Client: The target is the tRNA-binding domain of methionine--tRNA ligase from Chlorobium limicola.

Target sequence: DFLKVDLRVATVLGAEKVKKAGKLLKLQLKVGTEARQVLAGIAQFYSPEEMVGKQVVLVANLAERTIRGEISQGMILAVEGADGRLCVVEPVGDEINGQQIQ

Starting minibinder: SEMQIYRFRFRGRELYAVATKVKLPDGEEVYLVFAALKDEDGEWRLGPLGYAFSEEEEEEIEKARAEAKEALEKLQ

Co-folded model of the target and the binder:
Amino acid sequence: DFLKVDLRVATVLGAEKVKKAGKLLKLQLKVGTEARQVLAGIAQFYSPEEMVGKQVVLVANLAERTIRGEISQGMILAVEGADGRLCVVEPVGDEINGQQIQ
Amino acid sequence: SEMQIYRFRFRGRELYAVATKVKLPDGEEVYLVFAALKDEDGEWRLGPLGYAFSEEEEEEIEKARAEAKEALEKLQ
């Protein structure tokens, strides 16, 4: 059976650069009452400081992977902006942490 | 290659997610999800994945990204 994508609103509780992987940020996410760690290739476009407190869209039902010695429990969504930069997809309005997006 | 295209609303716009299964060089099969939107000129803009890989994995992922864009273009 093919994956049925499960998109959830998550809040970034913490972020830090990954040693010897200059493109990666390691994000600590809150999804409802659950915590998750996700690696995201956004370090060239986002600092750890500006990520903390953001709400992001998490793909919540991916198998966990080990990437550069770190466990990643999903991925966050980003799109290419008009200037070629990555733009993290951020929910707005009345979305809340842990909410499933349909 | 199987792909599923999901449409959802984001900031008053329609945003798409293309989920696909990719076989990485080490033989591992993973699901990749590309976020996508159609810009003002009608061109599909897809994000890369939110995690970095080896150079070999990057090549497979870029191939999958190109295939996802082709699939989105067929919606038009």

All structures and binding effects here are predicted, not measured.

What do the binder mutations F8H, A35I and F53M do?

Consultant: This variant scores far below the starting design, our reference. Originally, F8 rests against target L7, I101 and Q102, A35 against target L77, and F53 against target R65. Histidine is more polar and isoleucine bulkier, but no reliable pose emerges to show which mutation matters.

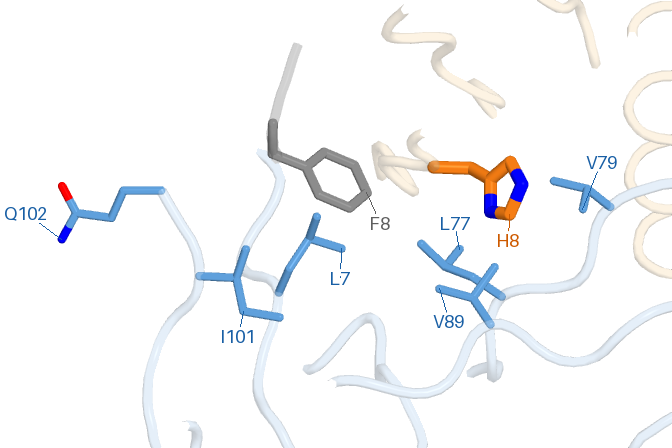
F8H, laid onto the earlier pose near target L7, I101 and Q102, with the old side chain gray, the new orange and target residues blue. The close-ups each come from a single predicted structure, whose polar contacts are dashed; the description keeps to bonds found in a majority of the models.

Client: What about E28T, R45E and E58D?

Consultant: Predicted binding is worse. T28 cannot keep the salt bridge to target R65, and E45 loses the hydrogen bond to target G81's backbone, bringing an acid near target E80. Either could contribute; position 58 has little contact to lose.

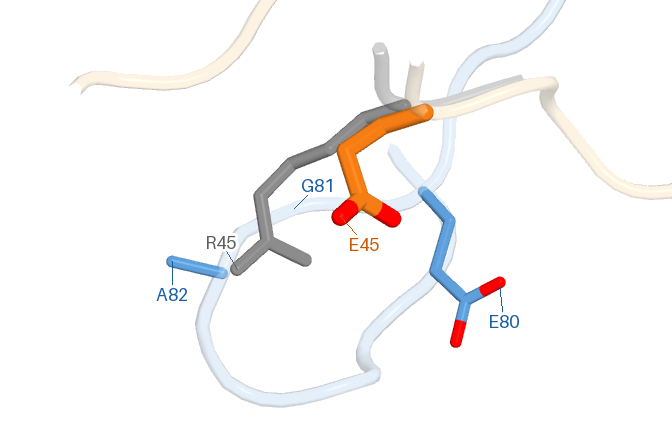
R45E beside target E80, G81 and A82.

Client: And P48F, G50N and Y51D?

Consultant: They score level with the reference, which stays. N50 loses backbone hydrogen bonds to target A40 and G41, F48 only grazes target L86, and D51 trades target I67 and M75 for K23. New packing elsewhere, including binder F10 against target V57, may compensate.

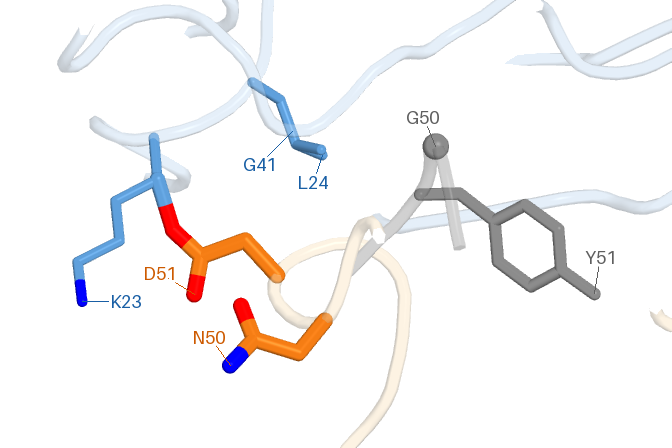
Y51D and G50N near target K23, L24 and G41, with the old binder laid onto the new pose.

Client: How do E2K, K21E and A35E fare?

Consultant: The variant is predicted to bind far worse, with no dependable pose. Positions 2 and 21 reverse charge near target F2, while A35E puts a charge against hydrophobic target L77. As with A35I, a shortage of room is plausible but unproven.

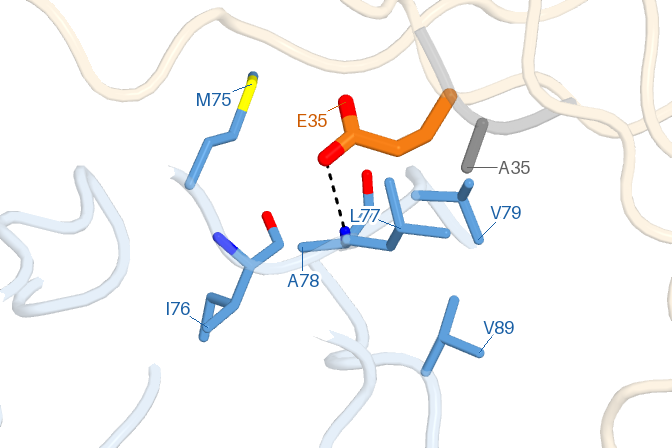
A35E near target M75, L77 and V79.

Client: What happens with M3Q, L15V and R65I?

Consultant: The score falls far below the reference. The shorter V15 no longer reaches target V89, and binder I65 loses the salt bridge to target E80. The pose also shifts, breaking binder Y6's hydrogen bond to target L3, so the cause may extend beyond one site.

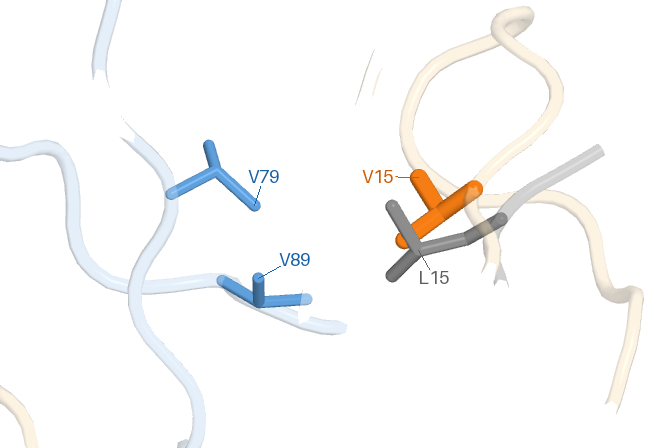
L15V beside target V79 and V89.

Client: What of E2P, P48Y and L49A?

Consultant: This variant scores above the reference and replaces it, carrying all three mutations forward. Y48 takes over packing on target M75 from binder L49 and Y51. A49 forms a backbone hydrogen bond with target G41 and touches I76, while P2 leaves target F2. The smaller alanine may let the loop settle closer, though no mutation is isolated.

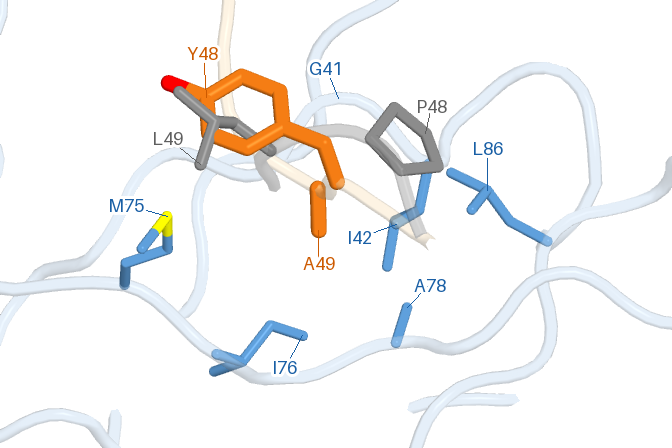
L49A and P48Y near target G41, M75, I76 and L86.

Client: How about Y6Q, K21R and A52E?

Consultant: They are predicted to bind worse. Q6 still lies against target K4 and V5, but its hydrogen bond moves from the backbone of L3 to V5. R21 brushes target F2, and E52 gains contact with target A21, K23 and L24. Lost packing elsewhere, including binder Y48 on target M75, may outweigh these gains.

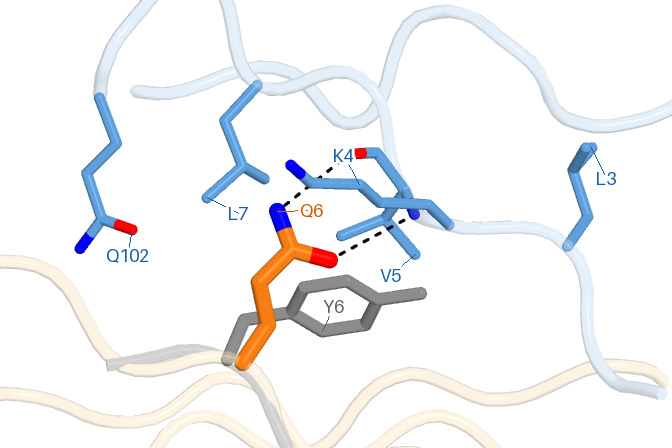
Y6Q beside target L3, K4 and V5.

Client: And V33M, L37M and R45M?

Consultant: These score far below the reference. M33 adds target V5 and L77 to its V59 contact, M37 keeps target V79, and M45 moves from target A82 to E80 and G81. The contacts do not explain the drop, although flexible methionines may cost more to hold in place.

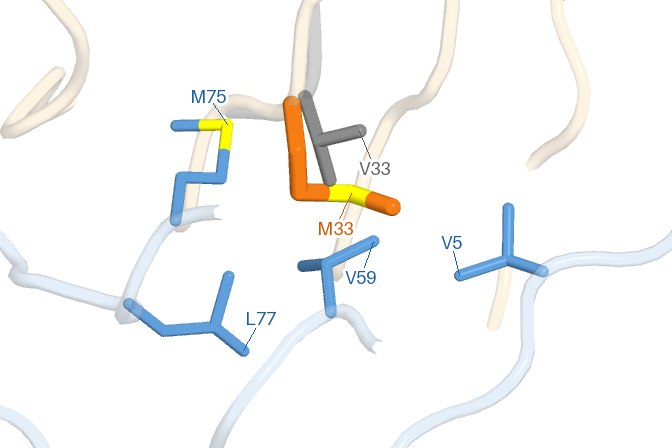
V33M among target V5, V59 and L77.

Client: What do P2Y, F8Q and Y51N do?

Consultant: Binding is predicted to be worse. Q8 gives up the phenylalanine's packing on target L7, I101 and Q102, a likely cost on this largely hydrophobic patch. N51 keeps target L24 but loses I67, and Y2 only skims target F2.

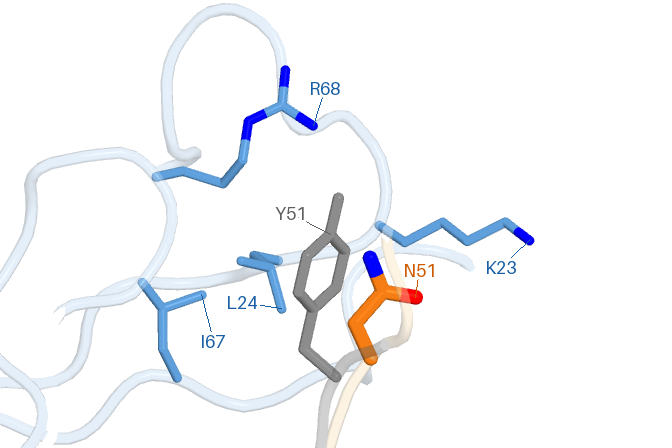
Y51N near target L24 and I67.

Client: How do Q4S, F10V and L32V compare?

Consultant: The variant is predicted to bind better and becomes the reference, with all three retained. S4 swaps packing on target F2 for a hydrogen bond to L3's backbone. V10 keeps target V89 and P91 while releasing E90, and V32 grazes target M75. Binder F8 and V33 now reach target L77, suggesting that smaller side chains let the sheet seat more snugly.

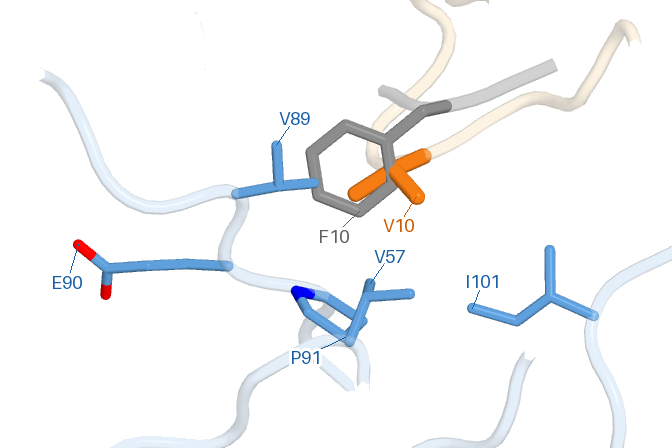
F10V beside target V89, E90 and P91.

Client: What about K21R, K23R and Y51D?

Consultant: The score is essentially unchanged, so the reference stands. Neither new arginine holds a target contact. D51 still touches target L24 and I67 and turns the hydrogen bond with target R65 into a salt bridge, perhaps making up for the missing ring.

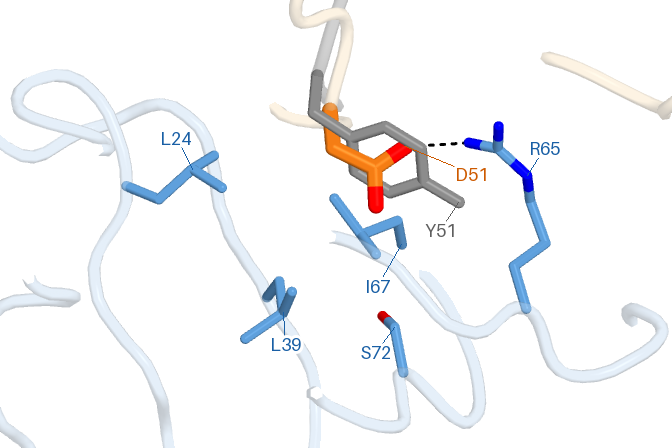
Y51D near target L24, R65 and I67.

Client: And F8Y, V10E and L46F?

Consultant: Together they score far below the reference. Y8 hydrogen-bonds to target V5's backbone but loses L77, as does binder V33. E10 leaves target V89 and P91 and approaches the like charge of E95. Repulsion and lost hydrophobic packing probably outweigh the new bonds, including F46's backbone bond to target E80.

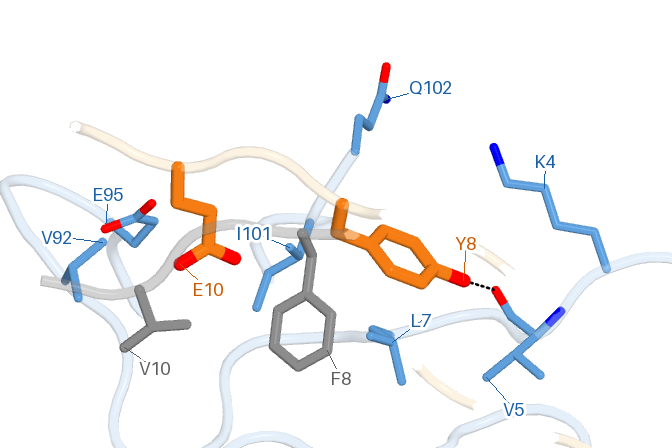
F8Y and V10E near target V5, L7, V92, E95 and I101.

Client: What happens with S4E, G47E and G50A?

Consultant: Predicted binding is far worse. E4 loses the hydrogen bond to target L3, E47 presses against acidic target E80, and A50 loses its backbone bond to target G41. The pose shifts, and binder Y48 and A49 lose their holds on target M75 and G41. Crowding and repulsion could both disturb this stretch.

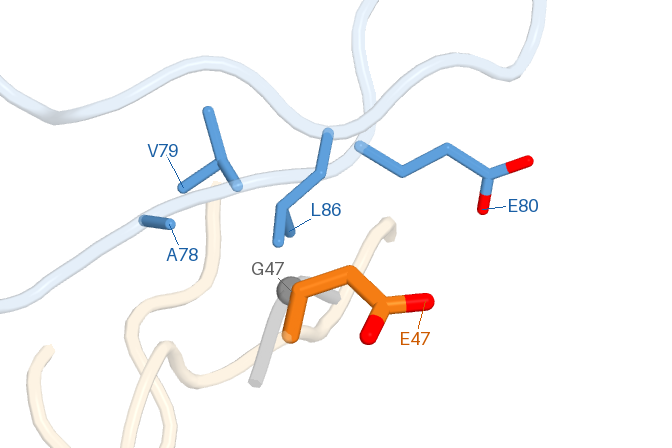
G47E beside target V79, E80 and L86.

Client: How do V30M, L37M and A49N fare?

Consultant: This variant scores below the reference. M30 and M37 keep their target partners, R65 and V79. N49 retains its bond to target G41 and adds contacts with I42 and I76, but binder G50 loses its own G41 bond and V33 leaves target L77. The larger residue at 49 may displace its neighbor.

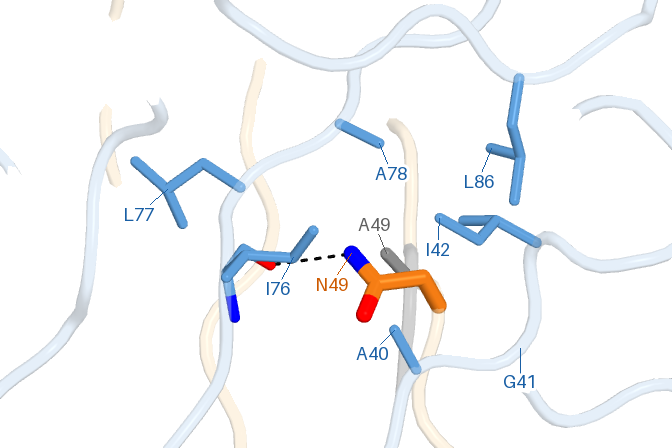
A49N near target G41, I42 and I76.

Client: What of Y6Q, Y51D and I61V?

Consultant: They score about the same and are not kept. Q6 adds a hydrogen bond to target V5's backbone, D51 pairs with target R65 and S72 while leaving L24, and V61 stays off the interface. This suggests Y6Q alone does not account for the earlier drop alongside K21R and A52E.

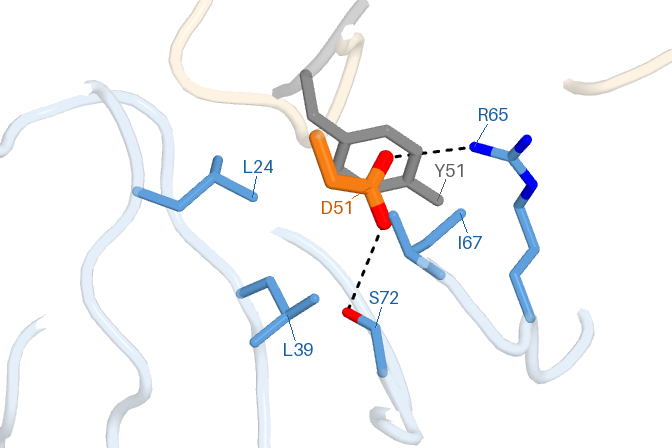
Y51D near target R65, I67 and S72.

Client: And R9E, L15Y and R45T?

Consultant: Predicted binding is on a par with the reference, which remains. Position 9 hardly touches target I101 with either charge. Y15 keeps target V89 and adds V79, while T45 exchanges packing on target A82 for a hydrogen bond to E80's backbone, apparently an even trade overall.

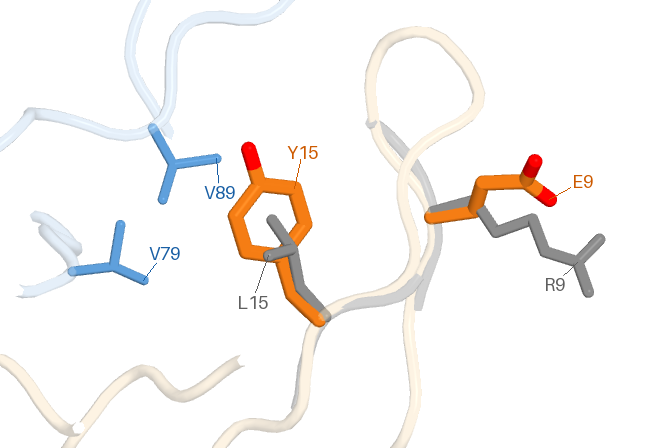
L15Y and R9E, with target V79 and V89.

Client: Which design is best overall?

Consultant: The one combining E2P, Q4S, F10V, L32V, P48Y and L49A. It scores far above the start, with a confidently predicted interface.

Final sequence: SPMSIYRFRVRGRELYAVATKVKLPDGEEVYVVFAALKDEDGEWRLGYAGYAFSEEEEEEIEKARAEAKEALEKLQ

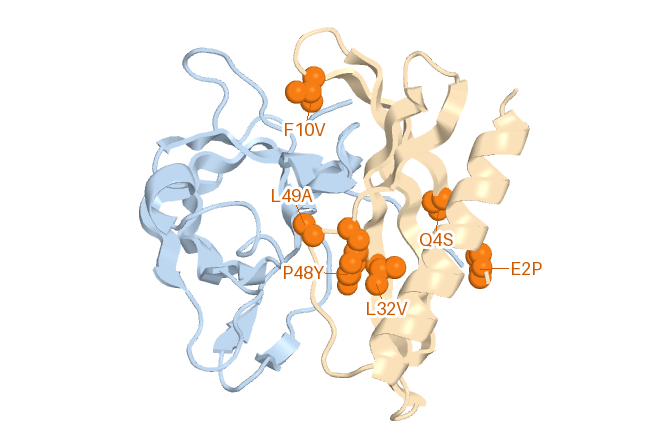
The final complex, with the target pale blue, the binder pale orange and side chains that differ from the start as orange spheres.

Client: What does this target want from a binder?

Consultant: The predictions favor a hydrophobic sheet face, with binder F8 on target L7, L77 and I101, V10 on V89 and P91, V33 on V59 and L77, A35 on L77, and L37 on V79. Binder 15 reaches target V89 as leucine or tyrosine, while S4 and Y31 hydrogen-bond to target L3's backbone.

In the binder's loop, they favor aromatic Y48 on target M75, small A49 and G50 bonding through their backbones to target G41, and F53 on target I67. Near target R65, binder 51 accepts tyrosine or aspartate.

They disfavor more polar residues at binder 8, larger ones at 35, methionine at 33 or 37, and acids at 10, 45 or 47, near target E95 and E80. Because the mutations come in groups, these preferences are inferences, and extra contacts alone do not ensure better predicted binding.